Target, a bacterial TusA-family sulfurtransferase protein: MDLTNINPEQLLNTCGLTCPMPLLKTKKFLKGMKEGQILEIHGNDPGSKNDIPAWGNKNGNEFLGMSDIDDGVTRYFIKKG

Starting nanobody: QVQLQESGGGLVQAGGSLRLSCAASGSISSFLQTGWYRQAPGKQRELLASIYRRGQIIYADSVKDRFTISRDNAKNTVYLQINSLKPEDTAVYYCNSFDLYKYGRSEDYWGQGTQVTVSS

Modelled complex:
Amino acid sequence: MDLTNINPEQLLNTCGLTCPMPLLKTKKFLKGMKEGQILEIHGNDPGSKNDIPAWGNKNGNEFLGMSDIDDGVTRYFIKKG
Amino acid sequence: QVQLQESGGGLVQAGGSLRLSCAASGSISSFLQTGWYRQAPGKQRELLASIYRRGQIIYADSVKDRFTISRDNAKNTVYLQINSLKPEDTAVYYCNSFDLYKYGRSEDYWGQGTQVTVSS
Repeated sequence: MDLTNINPEQLLNTCGLTCPMPLLKTKKFLKGMKEGQILEIHGNDPGSKNDIPAWGNKNGNEFLGMSDIDDGVTRYFIKKG
Repeated sequence: QVQLQESGGGLVQAGGSLRLSCAASGSISSFLQTGWYRQAPGKQRELLASIYRRGQIIYADSVKDRFTISRDNAKNTVYLQINSLKPEDTAVYYCNSFDLYKYGRSEDYWGQGTQVTVSS
């Protein structure tokens, strides 16, 4: 995945939370965003690595990609549809 | 606990520049991510720029050609250079850092910020 051209307008930190809370917070946050805005999500819950990408392509949203960074944290990027 | 203090705001004319500083009371090299944000009255707080521990930098599309984030680990300070300022850049500017030990907390520990006011 090429994340070099992704310019998020919002960041949601879900570190310290476990399934299903990272996904639920992501759903809630996206409801308040405008079409076309990109949300960056941080999480350290392994179960969310399947949940967030699978959900992120639904309801008109687009899952743009994910990458692991230090300390067991994963970044996820979703474009609001 | 490390604390962050924003400074460098002020009143500038359109087209002007400011350098904002985010000074930490402790080592910033332990932060996974430090971000600069702004919030104008009645608007949602928005992310402008991030710098990660390993040096990756990400900008919001609206500012990527005008704003530059940088970091000085020896001074425990993260900077935001804001150039070609427009009246719509008027806001309170905040820095915030990712704290892995506090559940959902990096956005919950906001300081007073530094006011930037851009006049025409």

The site covered a strand surface of the target (including Q10, L11, N13, E40, H42, R75 and F77), its N-terminal loop, the C15/G16 loop and an acidic turn at D70/D71 beside I69. Numbering is sequential along each chain, with no antibody scheme. All structures and binding effects here were model predictions and should not be taken as measurements. Each variant was built on the incumbent, the best design up to that point, and compared with it.

## Variant 1: I58K + G104T + E107I

In the binder's CDR2, I58 rested on target P8. In CDR3, G104 grazed target C15 and E107 had no steady partner. Predicted binding far surpassed that of the starting design, and this variant became the incumbent.

K58 hydrogen-bonded to the backbone of target L3 and I6, probably because lysine's amine can reach exposed carbonyls. The T104 backbone bonded to target G16 and N44, while I107 stayed unengaged. Either new anchor could have contributed.

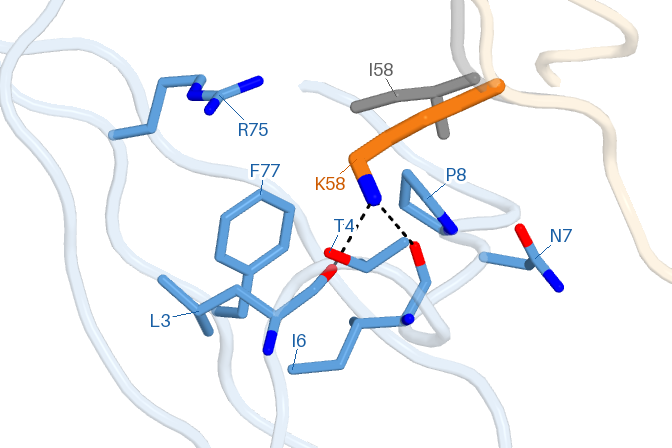
I58K beside target L3, I6 and P8, with the old side chain gray, the new one orange and target residues blue. Only one of the repeated predictions is pictured each time, with dashes for its possible hydrogen bonds; the text follows the consensus of the predictions, so the two can differ.

## Variant 2: L32F + T104H + R105K

L32 in CDR1 lay against target D70 and D71, T104 held its backbone bonds, and R105 brushed target C15 and G16. In silico, these swaps lowered affinity sharply.

No reliable binding pose emerged. Phenylalanine may have been too bulky for the acidic turn, but the cause was not isolated.

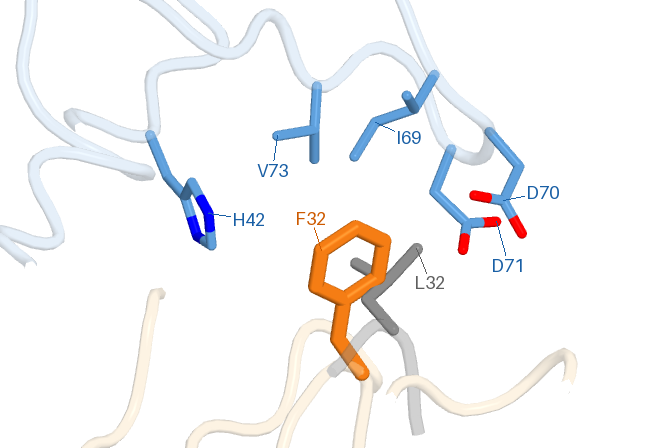
L32F with target I69, D70, D71 and V73.

## Variant 3: R54K + Y103T + T104H

R54 in CDR2 formed a salt bridge with target D70. In CDR3, Y103 leaned on target D71 and T104 bonded to target G16 and N44. With these swaps introduced, modelled binding declined.

K54 kept the salt bridge, but T103 lost contact and H104 gave up the G16 bond. That suggested a looser CDR3 as the cause.

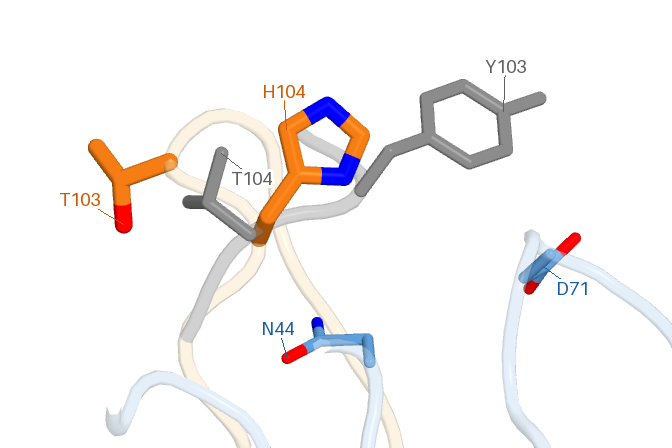
T104H and Y103T near target N44 and D71.

## Variant 4: F98R

F98 in CDR3 sat against target N13 and H42. Predicted binding by the F98R variant trailed that of the incumbent by a wide margin.

The model could not place this binder with confidence. A flat, neutral ring likely suited the surface around target H42 better than a flexible, charged chain that is costly to bury.

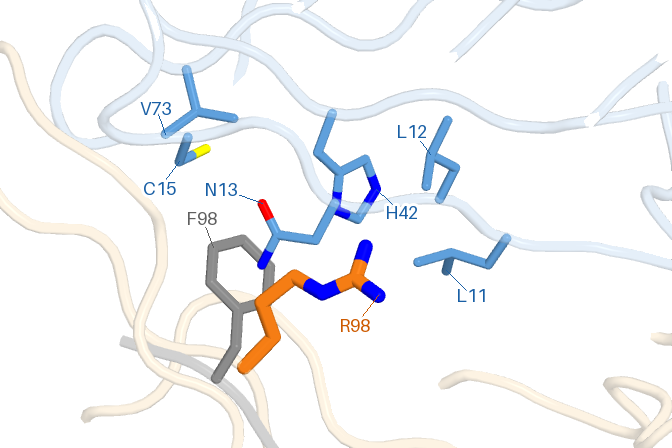
F98R, laid onto the earlier design's pose, with target L11, N13 and H42.

## Variant 5: Y59L

Y59 in CDR2 made only glancing contact with target N7. In silico, Y59L raised affinity, and it was carried forward.

The L59 backbone hydrogen-bonded to target N7, although binder D108 lost its bond to target N13. Since the new contact used the main chain, the smaller side chain may simply have let this segment settle closer.

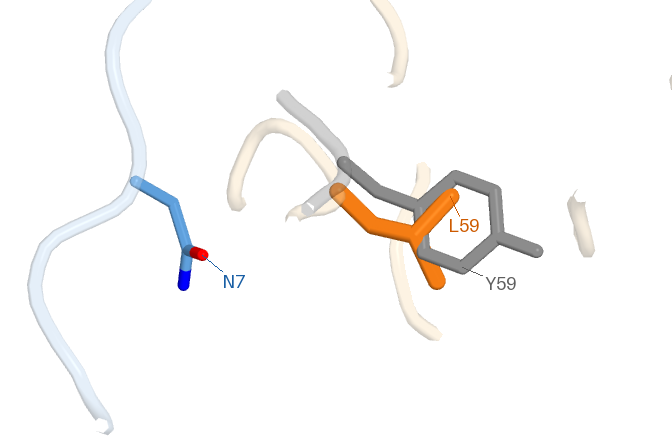
Y59L next to target N7.

## Variant 6: K58A + L59Y + F98T

K58 bonded to the backbone of target L3 and I6 and lay across P8 and F77. L59 bonded to target N7, and F98 covered target N13 and H42. When these swaps were introduced, computed binding fell steeply.

There was no dependable pose. Shortening the lysine, removing the ring at 98 and undoing Y59L could each have hurt.

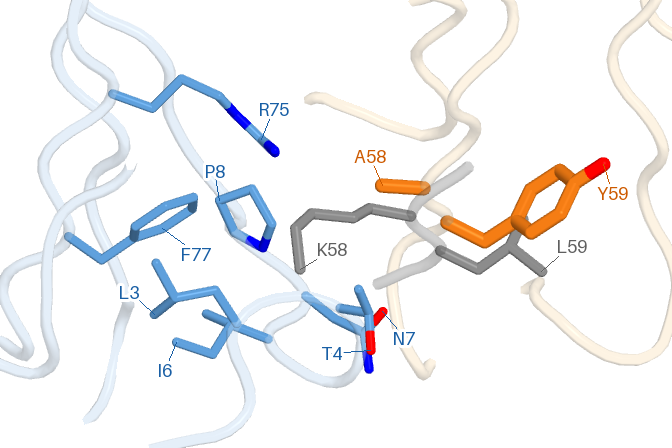
K58A and L59Y with target L3, I6, N7, P8 and F77.

## Variant 7: F98E + Y103T + T104H

All three positions were in CDR3, where F98 met target N13 and H42, Y103 met D71, and T104 bonded to G16 and N44. Predicted binding fell far short of the incumbent's.

E98 hydrogen-bonded to target N13 and H42, and H104 traded the G16 bond for one to the D71 backbone. T103 had no steady contact, and binder Q33 left target H42. The new polar bonds apparently did not repay the lost aromatic packing, though the other two swaps had also featured in variant 3's decline.

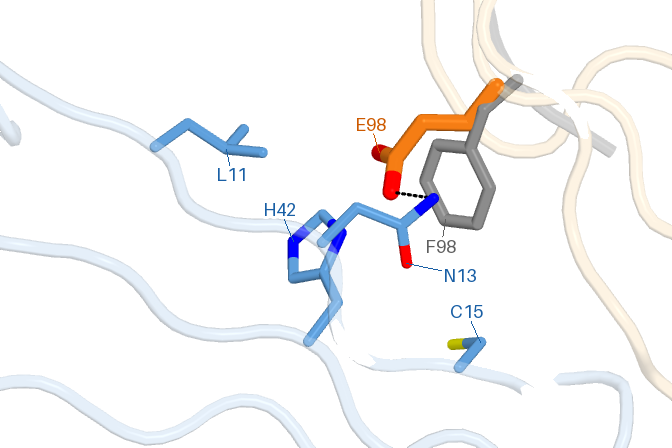
F98E with target L11, N13, C15 and H42.

## Variant 8: L32I + R54H + D99N

L32 touched target D70 and D71, R54 was salt-bridged to D70, and D99 in CDR3 sat close to the like-charged D71. In silico, the combination raised affinity, making it the incumbent.

I32 packed against target I69 and D71, H54 also lay on I69, and N99 had no steady partner. Binder S106 picked up target N13 and C15. Nonpolar contact with I69 and relief of charge repulsion plausibly outweighed the lost salt bridge, but no swap was tested alone.

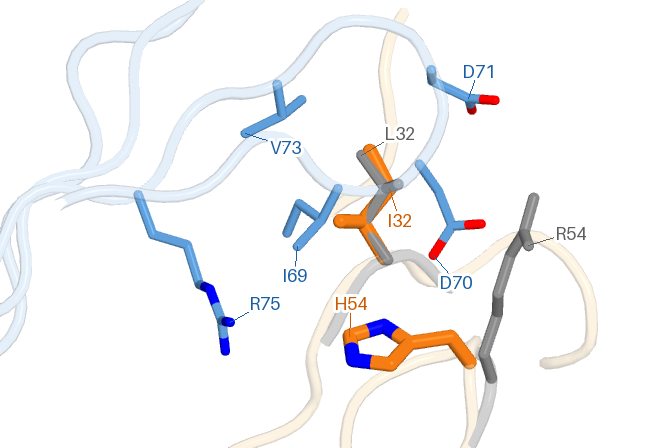
L32I and R54H around target I69, D70 and D71.

## Variant 9: K58L

K58 combined backbone bonds to target L3 and I6 with packing over P8 and F77. With K58L introduced, predicted binding declined.

L58 preserved the packing but could not make the hydrogen bonds, and binder D61 lost its bond to target N7. This single swap suggested that lysine's amine mattered beyond its greasy stem.

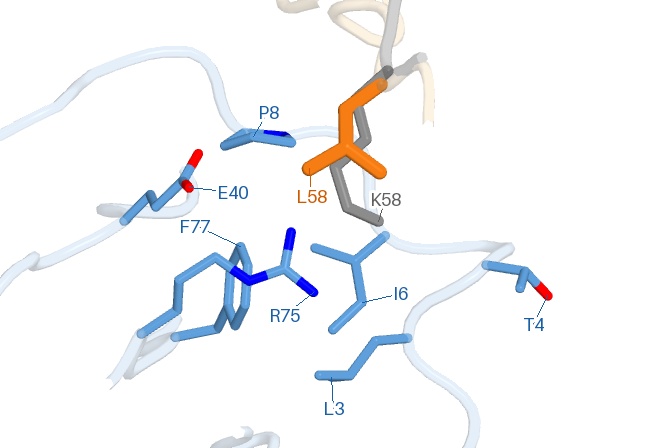
K58L with target L3, I6, P8 and F77.

## Variant 10: K58Y + F98H + S106T

K58 gripped the target's N-terminal loop, F98 lay on target H42, and S106 in CDR3 bonded to target N13 while touching C15. Modelled binding trailed the incumbent's badly.

No convincing pose was found. Both 58 and 98 had proved sensitive to single swaps, so little could be concluded about T106.

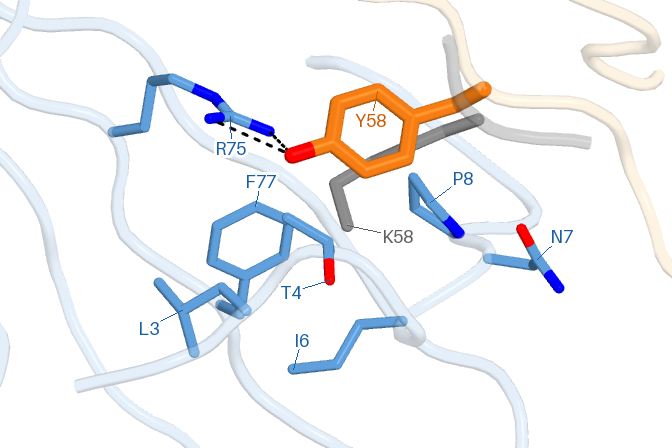
K58Y with target L3, I6, P8 and F77.

## Variant 11: I32F + Y52R + D108N

I32 contacted target I69 and D71. Y52 in CDR2 hydrogen-bonded to target E40 and packed against R75, while D108 in CDR3 bonded to target N13. In silico, these swaps cut affinity heavily.

The complex had no trustworthy pose. Arginine at 52 might pair with target E40, but it would also bring positive charge next to R75, one of several possible causes.

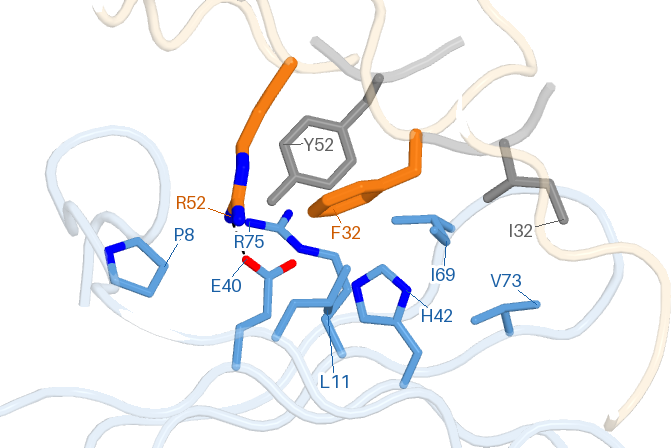
I32F and Y52R with target E40, H42, I69 and R75.

## Variant 12: I32M + Q33F + H54R

I32 and H54 both rested on target I69, with I32 also touching D71. Q33 in CDR1 lay against target H42. Once these swaps were introduced, predicted binding dropped sharply.

M32 spread across target I69, D70, D71 and V73, F33 reached L11 as well as H42, and R54 regained the D70 salt bridge. Binder L47 lost target Q10, but the contacts did not explain so large a drop.

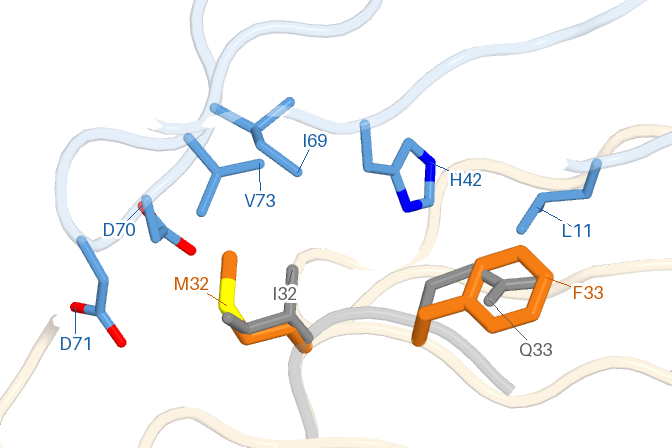
I32M and Q33F with target L11, H42, I69 and V73.

## Variant 13: Y52H + Q56D + K58N

Along CDR2, Y52 bonded to target E40, Q56 to R75, and K58 to the backbone of L3 and I6. Computed binding ranked far below that of the incumbent.

The pose was left uncertain. All three replacements were shorter and may have failed to reach their partners, even with D56 offering a complementary charge to target R75.

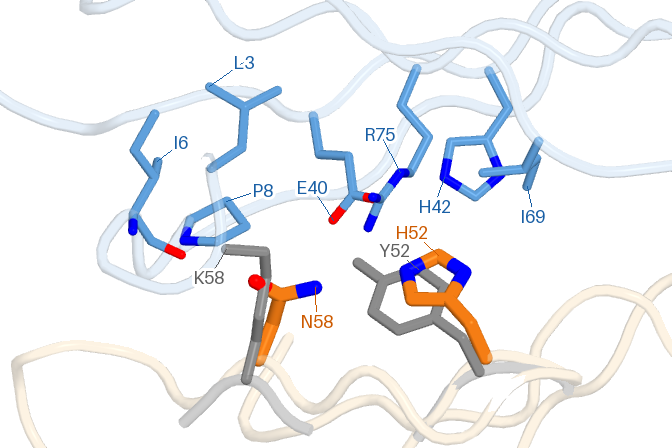
K58N and Y52H with target L3, I6, E40 and R75.

## Variant 14: I32P + Q33K + R105Y

I32 sat on target I69 and D71, Q33 on H42, and R105 only skimmed C15 and G16. In silico, the three swaps greatly lowered affinity.

No pose could be assigned confidently. Proline could have distorted CDR1, or lysine could have buried a charge against target H42.

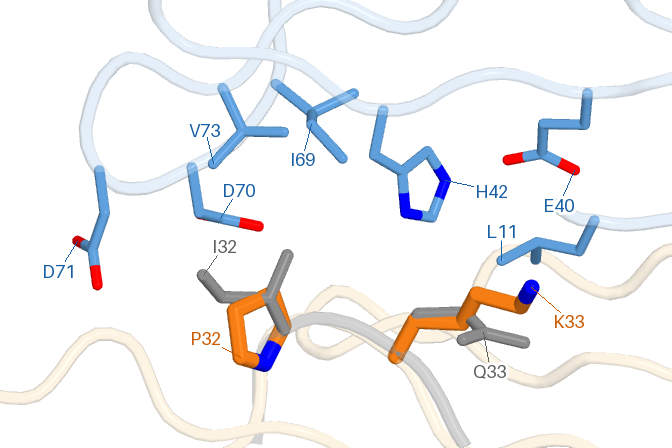
Q33K and I32P, laid onto the earlier design's pose, with target H42, I69 and D71.

## Variant 15: Y52P + R105G + D108E

Y52 engaged target E40 and R75, R105 grazed the target's C15/G16 loop, and D108 bonded to target N13. With these swaps in place, modelled binding declined steeply.

The binder again lacked a reliable pose. Proline removed tyrosine's aromatic ring and hydroxyl and may have disrupted the CDR2 backbone, though the CDR3 swaps could also have contributed.

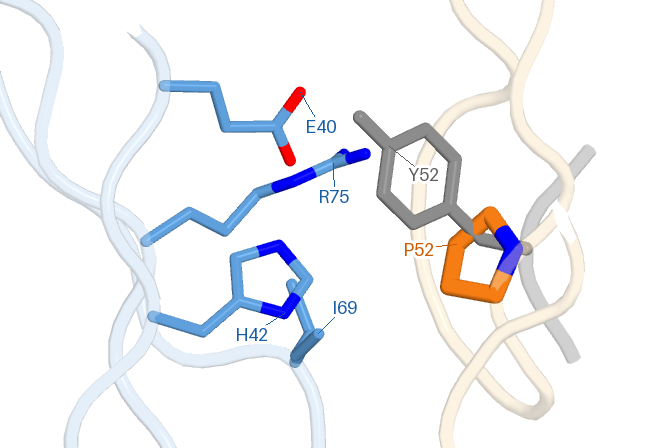
Y52P with target E40, H42, I69 and R75.

## Variant 16: Y52A + Y103W + R105L

Y52 lay against target E40 and R75, Y103 against D71, and R105 lightly against C15 and G16. Predicted binding lagged far behind the incumbent's.

No well-defined complex resulted. Every variant that replaced Y52 had fared this way, which hinted that tyrosine was important there, although it was never swapped alone.

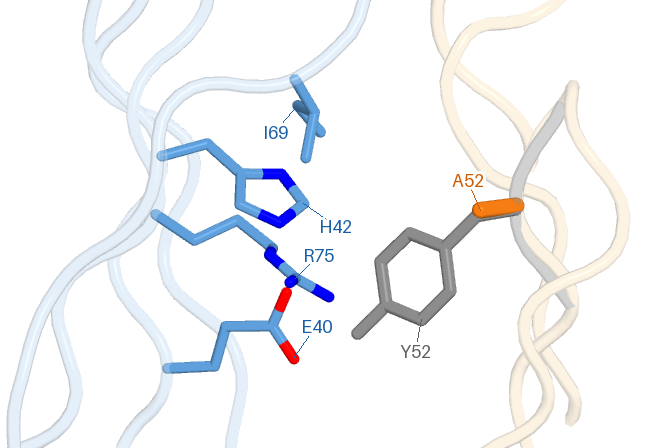
Y52A, laid onto the earlier design's pose, with target E40, H42 and R75.

## Variant 17: R105H

R105 made only marginal contact with target C15 and G16. In silico, R105H left affinity about the same, and the incumbent stayed.

H105 just brushed target G16. The position appeared peripheral, so the earlier losses involving it more likely came from the accompanying swaps.

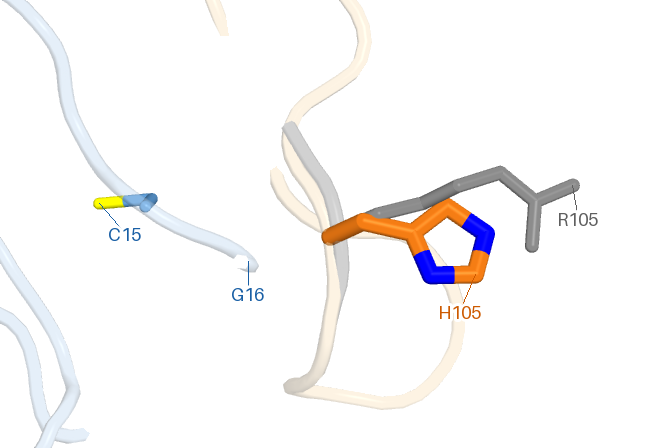
R105H beside target C15 and G16.

## Variant 18: R53G

R53 in CDR2 packed against target D70 and formed a salt bridge with D71. When R53G was introduced, predicted binding fell sharply.

G53 made no steady contact. Binder I32 also lost target I69, L100 lost V73, and Y103 lost D71. The arginine probably both matched the turn's negative charge and held neighboring binder loops in position.

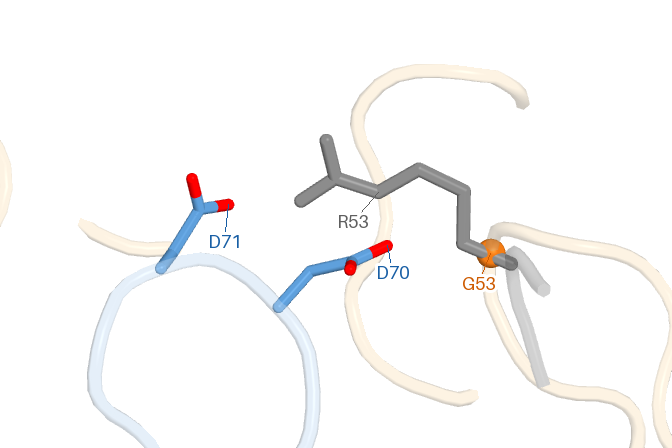
R53G with target D70 and D71.

## The resulting design and what the target wants

The best design was variant 8, which carried L32I + R54H + I58K + Y59L + D99N + G104T + E107I. It had a confidently modelled interface and far better predicted binding than the start.

Its sequence: QVQLQESGGGLVQAGGSLRLSCAASGSISSFIQTGWYRQAPGKQRELLASIYRHGQIKLADSVKDRFTISRDNAKNTVYLQINSLKPEDTAVYYCNSFNLYKYTRSIDYWGQGTQVTVSS

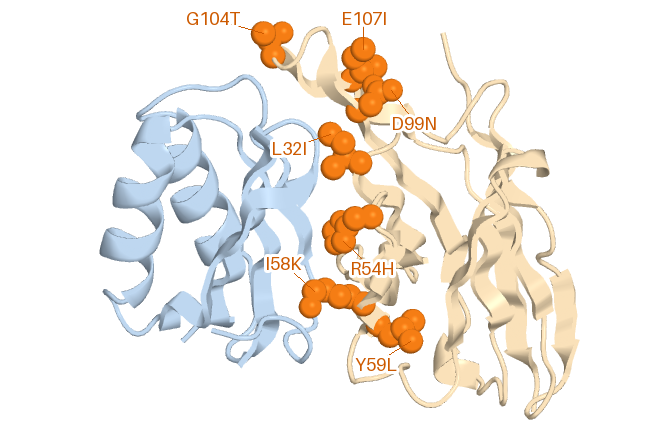
The whole final complex, with the target pale blue, the binder pale orange and side chains that differ from the start as orange spheres.

The predictions most clearly favored three binder side chains: arginine at 53 for the target's D70/D71 turn, lysine at 58 for the backbone of target L3 and I6, and phenylalanine at 98 against target H42. At 59 they preferred leucine to tyrosine.

Combined swaps gave weaker support for Y52 and Q56 at target E40 and R75, I32 and H54 at target I69, Q33 at target H42, Y103 at target D71 and T104 at target N44. A neutral residue at 99 also looked sensible near the acidic turn. The framework supplied backbone bonds from R45 and L47 to target Q10 and E9, which no swap tested, while position 105 tolerated histidine.

The predictions argued against charge at 98, a purely hydrophobic residue at 58 and stripping the side chain from 53. More tentatively, they disfavored replacing Y52 or putting larger residues at 32. Extra contacts and salt bridges did not by themselves make a design better.